# Reading a minibinder's interface with an archaeal Roadblock/LAMTOR2 protein

The binder covers a largely helical surface on its target, an archaeal Roadblock/LAMTOR2 domain-containing protein. Two helices of the 93-residue minibinder lie across this patch of charged, polar and hydrophobic side chains. Every structure and binding outcome here is a model's prediction, and none has been measured in an assay.

Target sequence: MSEVKEIKKARQNLKKTLRALVESDDNLLGALLVDSRPGMSAGMPLSSYIRDEESKVGPSGGRKDILGGTILEARDKIKRLSDKDRLNLGDLKRSMIEGKNGLSILIPLPEAEAILLIWGGKKTNVGFVYTVLRNLAEKISDLTMKAA

Starting binder: DNEFVKYLLELIIELLLEAARRSANGNDEKAIEYIQVARSFAEKAIEKGATPEQLKEIIEELKEIKEEVKNKKLIEKLEKDIELLEKAVKKLQ

One side of the patch runs from the target's Asn13 to a loop at Asp26, and the other from its Phe128 to Leu143. Each mutant is made from the best design so far, called the reference, and is compared with it. The starting binder is the first reference.

## The surface around the target's Thr17 and Ala20

Does phenylalanine in place of the binder's Tyr7 weaken or strengthen binding? It is predicted to weaken it. In the first helix, Tyr7 lies against the target's Asn13, Lys16, Thr17 and Lys139 and forms a hydrogen bond with Thr17. Phenylalanine keeps the ring but loses that bond and the Lys139 contact, suggesting that the hydroxyl helps seat the ring on this polar surface. The substitution is not kept.

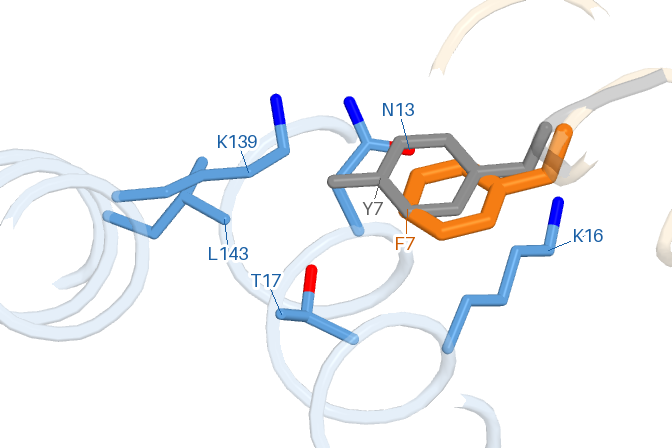
Phenylalanine in place of the binder's Tyr7, near the target's Asn13, Lys16, Thr17 and Lys139, with the old side chain gray, the new one orange and target residues blue. Dashes in these pictures mark polar contacts in a single prediction; the description keeps to bonds found in a majority of the models.

What is the likely effect of glutamine in place of the binder's Glu3, together with tyrosine in place of Phe41? The model predicts a loss in binding. Glutamine gives up a salt bridge with the target's Lys16 and only grazes it. In the second helix, Phe41 rests on the target's Ala20 and Leu136, whereas tyrosine trades Leu136 for Ser24 and a hydrogen bond to the Ala20 backbone. Either the lost charge or the lost hydrophobic contact could be responsible, and both substitutions are dropped.

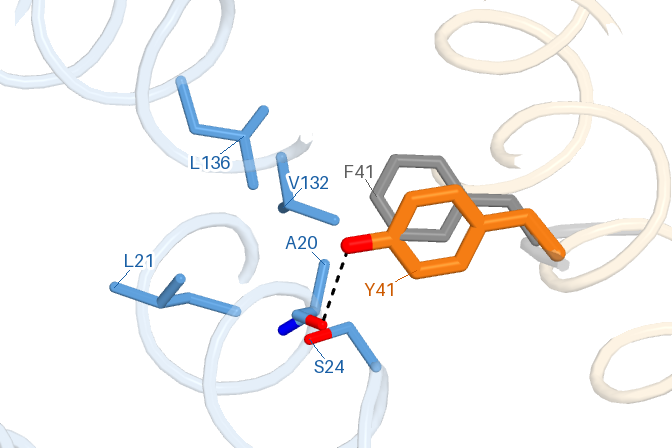
Tyrosine in place of the binder's Phe41, near the target's Ala20, Ser24 and Leu136.

Would arginine in place of the binder's Lys30, with leucine in place of Phe41, make a better or a worse binder? A worse one, by prediction. Arginine makes contact with the target's Arg134 but still puts one positive charge beside another. Leucine touches the target's Ala20 without reaching Leu136. Unrelieved repulsion and a smaller hydrophobic side chain are both plausible causes, and the reference stands.

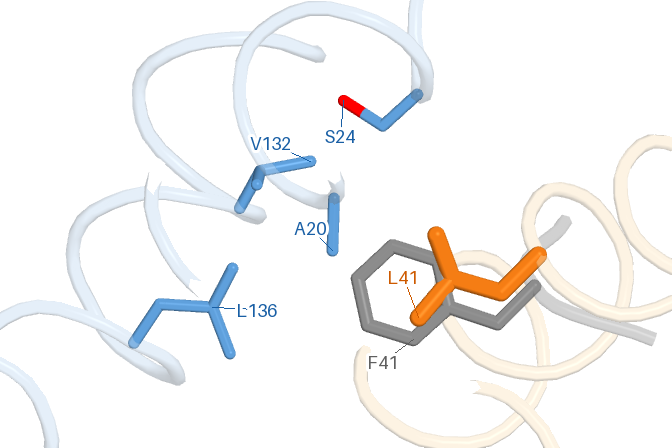
Leucine in place of the binder's Phe41, near the target's Ala20 and Leu136.

## The edge around the target's Glu23

Does histidine in place of the binder's Lys48 weaken or strengthen binding? It is predicted to strengthen it. Lys48, in the second helix, sits near the target's positively charged Arg19. Histidine, usually neutral, probably relieves that repulsion, and it forms a hydrogen bond with the target's Glu23. The binder's Phe4 also gains contact with Glu23, and its Lys44 forms a salt bridge with the target's Asp26. This mutant becomes the reference.

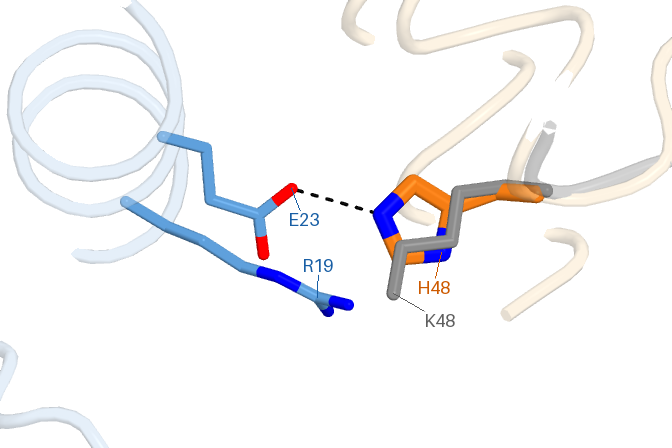
Histidine in place of the binder's Lys48, near the target's Arg19 and Glu23.

What should follow from aspartate in place of the binder's Glu33 and histidine in place of Lys44? A large loss in binding is predicted. Aspartate preserves the contact with the target's Thr131 and the salt bridge with Arg134. Histidine forms a hydrogen bond to the target's Glu23 backbone but loses the salt bridge with Asp26, while the binder's Phe4 slips off Ala20 and Glu23. This acidic edge may prefer a long, positive side chain, although the pairing leaves the cause uncertain. Neither substitution is kept.

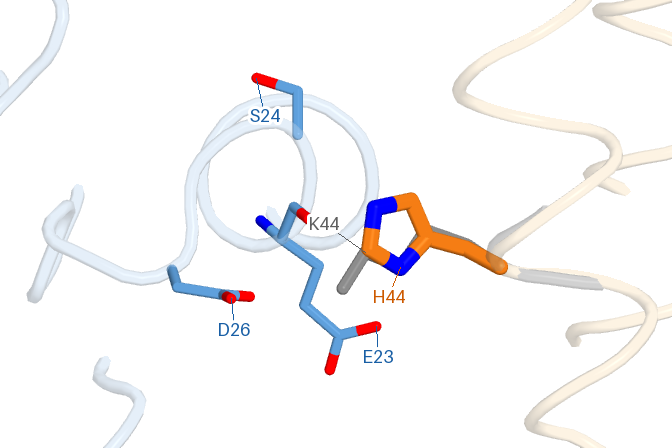
Histidine in place of the binder's Lys44, near the target's Glu23 and Asp26.

Is the binder better or worse with isoleucine in place of its Ser40 and methionine in place of Phe41? It is predicted to be worse. Isoleucine keeps serine's contact with the target's Phe128 and adds Ser24, while methionine touches Ala20 as phenylalanine does. Elsewhere, the binder's Leu15 leaves the target's Asn135. These contacts do not clearly explain the decline, and the pair is set aside.

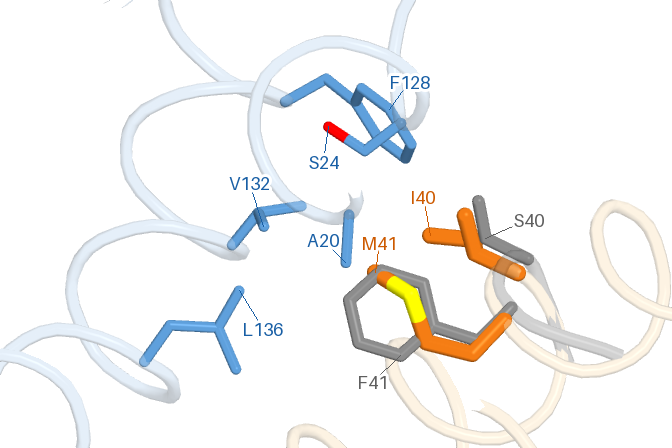
Isoleucine and methionine in place of the binder's Ser40 and Phe41, near the target's Ala20, Ser24 and Phe128.

## The target helix bearing Asn135 and Lys139

Does phenylalanine in place of the binder's Leu15 weaken or strengthen binding? The prediction is that it weakens it. Leu15, in the first helix, touches the target's Asn135, and the larger ring reaches Leu136 as well. The added contact does not explain the loss, though a rigid ring may fit less comfortably here. Leucine stays.

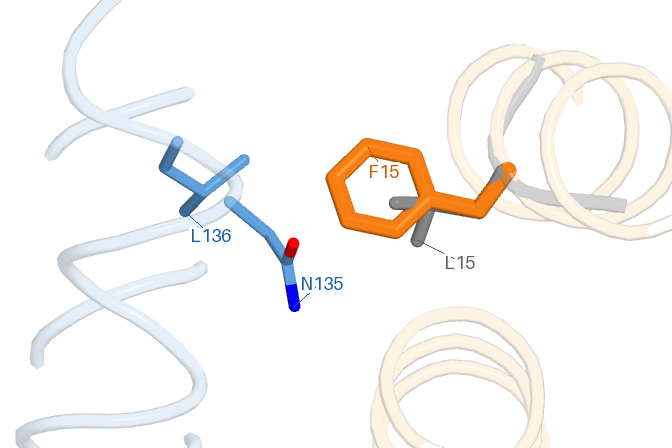
Phenylalanine in place of the binder's Leu15, near the target's Asn135 and Leu136.

What is the likely effect of arginine in place of the binder's Glu14? The model predicts a large loss in binding. Glu14, in the first helix, forms a salt bridge with the target's Lys139, and arginine puts a positive charge beside that lysine. Turning attraction into repulsion very likely accounts for the result, so glutamate remains.

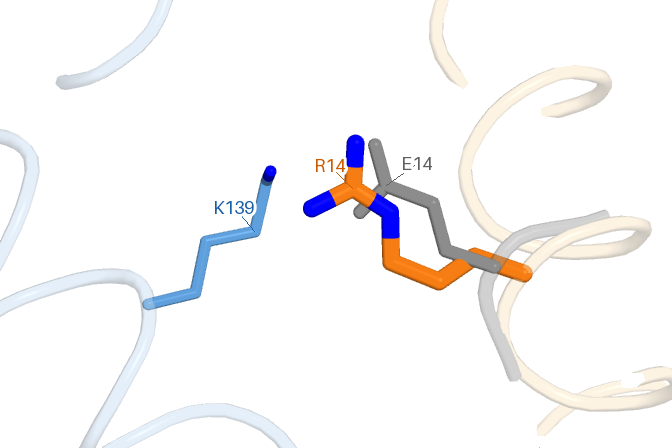
Arginine in place of the binder's Glu14, near the target's Lys139.

Would isoleucine in place of the binder's Val37 make a better or a worse binder? Neither, as predicted binding stays comparable. Both side chains nestle against the target's Thr131 and Val132, and isoleucine also reaches Asn135. The binder's Lys30 and Glu33 gain hydrogen bonds to Asn135, while its Leu15 loses touch with that residue. The site seems to tolerate an extra methyl group without rewarding it, and the reference keeps valine.

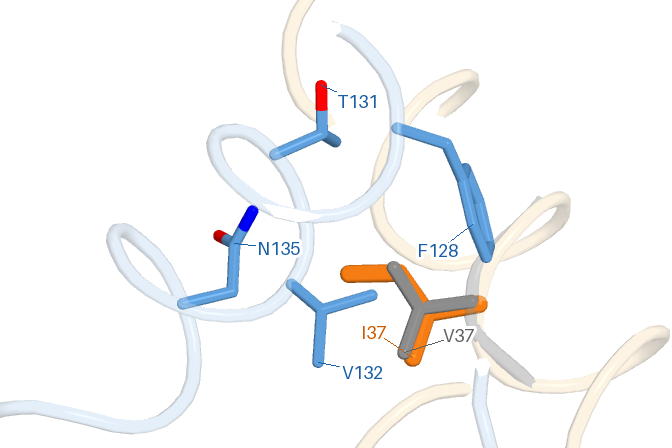
Isoleucine in place of the binder's Val37, near the target's Thr131, Val132 and Asn135.

Does alanine in place of the binder's Leu11 weaken or strengthen binding? It is predicted to weaken it greatly. Leu11 lies against the target's Lys139, which alanine scarcely reaches. The binder's Tyr7 gains a hydrogen bond to Lys139 but leaves Asn13, while its Phe4 and Leu15 lose the target's Lys16 and Asn135, respectively. Leucine's bulk appears to seat the whole first helix, and it is retained.

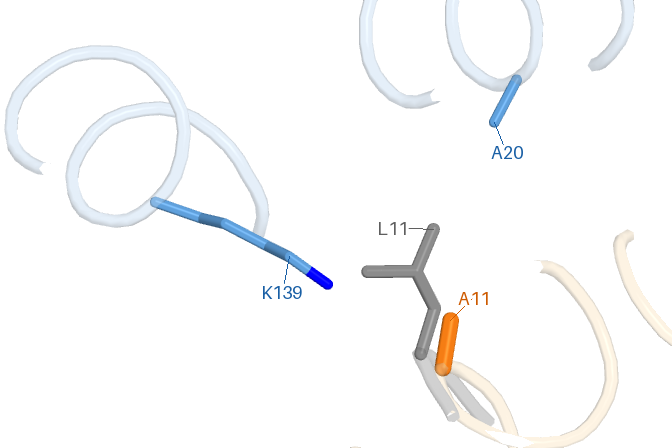
Alanine in place of the binder's Leu11, near the target's Ala20 and Lys139.

## Polar and aromatic contacts along both binder helices

What should follow from glutamine in place of the binder's Tyr34 and arginine in place of Ser40? A gain in binding is predicted. Tyr34 only leans on the target's Asn135, whereas glutamine forms a hydrogen bond with it. Arginine keeps the contact with the target's Phe128, lies along Ser24, bonds to its backbone and forms a salt bridge with Asp26. Both substitutions plausibly suit their polar neighbors, so neither can take sole credit. Both enter the new reference.

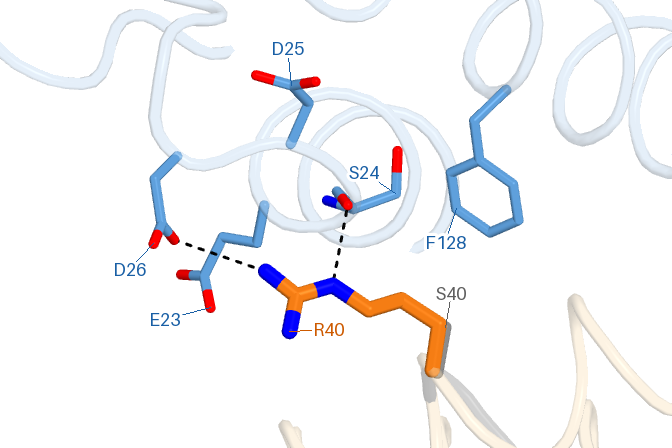
Arginine in place of the binder's Ser40, near the target's Ser24, Asp26 and Phe128.

Is the binder better or worse with valine in place of its Tyr7 and aspartate in place of Glu33? Worse, according to the prediction. Valine touches only the target's Lys16, losing Asn13 and Thr17 along with the hydrogen bond. Aspartate keeps the target's Thr131 and Arg134 but lacks the hydrogen bond to Asn135 that Glu33 makes in this reference. The binder's Glu3 also loses its salt bridge with Lys16. Either shorter side chain may cost useful reach, and neither is kept.

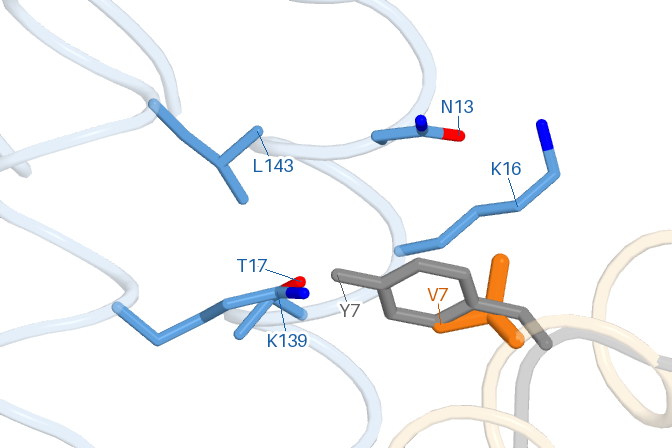
Valine in place of the binder's Tyr7, near the target's Asn13, Lys16 and Thr17.

Does tyrosine in place of the binder's Phe4 weaken or strengthen binding? Neither, since predicted binding holds about steady. Phe4 spreads over the target's Lys16, Arg19, Ala20 and Glu23. Tyrosine stays against the first two and meets the Ala20 backbone and Glu23 through hydrogen bonds instead. The exchange seems roughly even, and phenylalanine stays.

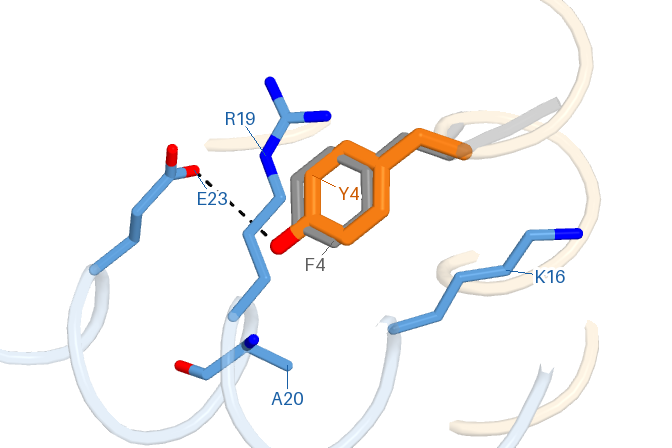
Tyrosine in place of the binder's Phe4, near the target's Lys16, Arg19, Ala20 and Glu23.

What is the likely effect of histidine in place of the binder's Gln34 and asparagine in place of Arg40? No real change in binding is predicted. Histidine preserves the hydrogen bond to the target's Asn135. Asparagine still touches the target's Ser24 and Phe128 and bonds to the Ser24 backbone, but has no salt bridge with Asp26. That bridge may be dispensable, or offset as the binder's Val37 and Phe41 gain the target's Asn135 and Val132. The reference is unchanged.

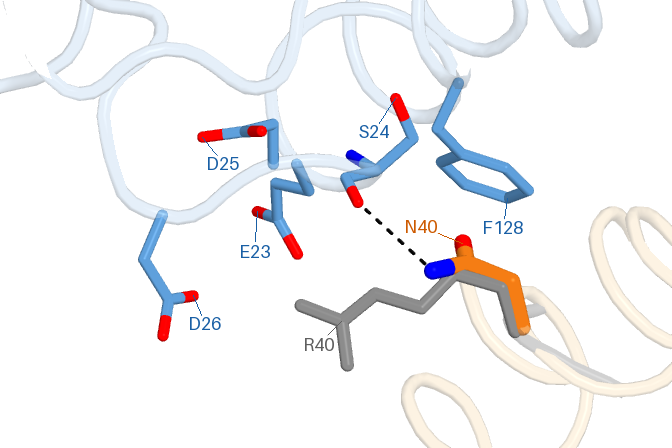
Asparagine in place of the binder's Arg40, near the target's Ser24, Asp26 and Phe128.

Would glycine in place of the binder's Phe4, with valine in place of Arg40, make a better or a worse binder? A far worse one, by prediction. Glycine makes no lasting contact where the ring covered the target's Lys16, Arg19, Ala20 and Glu23, and it may also loosen the helix. Valine still touches the target's Ser24 and Phe128 but loses the backbone hydrogen bond and the Asp26 salt bridge. Both substitutions may contribute, and neither is kept.

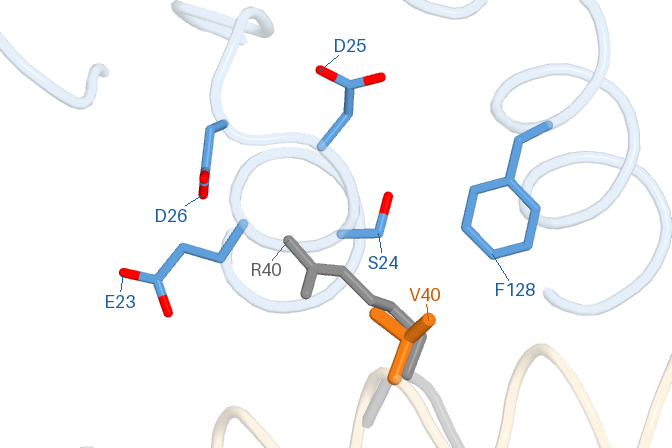
Valine in place of the binder's Arg40, near the target's Ser24, Asp26 and Phe128.

## What this target wants from a binder

The best design carries glutamine in place of Tyr34, arginine in place of Ser40 and histidine in place of Lys48. It is predicted to bind far better than the starting binder, with a confidently modelled interface.

Final binder: DNEFVKYLLELIIELLLEAARRSANGNDEKAIEQIQVARRFAEKAIEHGATPEQLKEIIEELKEIKEEVKNKKLIEKLEKDIELLEKAVKKLQ

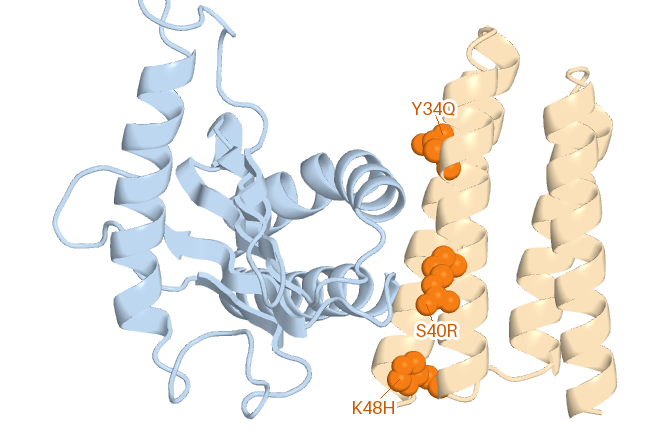
The whole final complex, with the target pale blue, the binder pale orange and the side chains that differ from the start as orange spheres.

On the binder's first helix, the predictions favor an aromatic ring at position 4, tyrosine at 7 to bond with the target's Thr17, and leucine at 11 and 15. Glutamate at 14 complements the target's Lys139.

On the second helix, they favor valine or isoleucine at 37 and histidine at 48 beside the target's Glu23. With less certainty, because the substitutions came in pairs, they favor hydrogen-bonding side chains at 34 and 40, facing the target's Asn135 and Ser24 backbone. The same caution applies to keeping glutamate at 3 and 33, phenylalanine at 41 and lysine at 44.

The predictions argue against positive charge beside the target's Lys139 or Arg19, against shrinking the binder's Leu11 or removing the hydroxyl of its Tyr7, and against adding bulk merely to touch more of the target.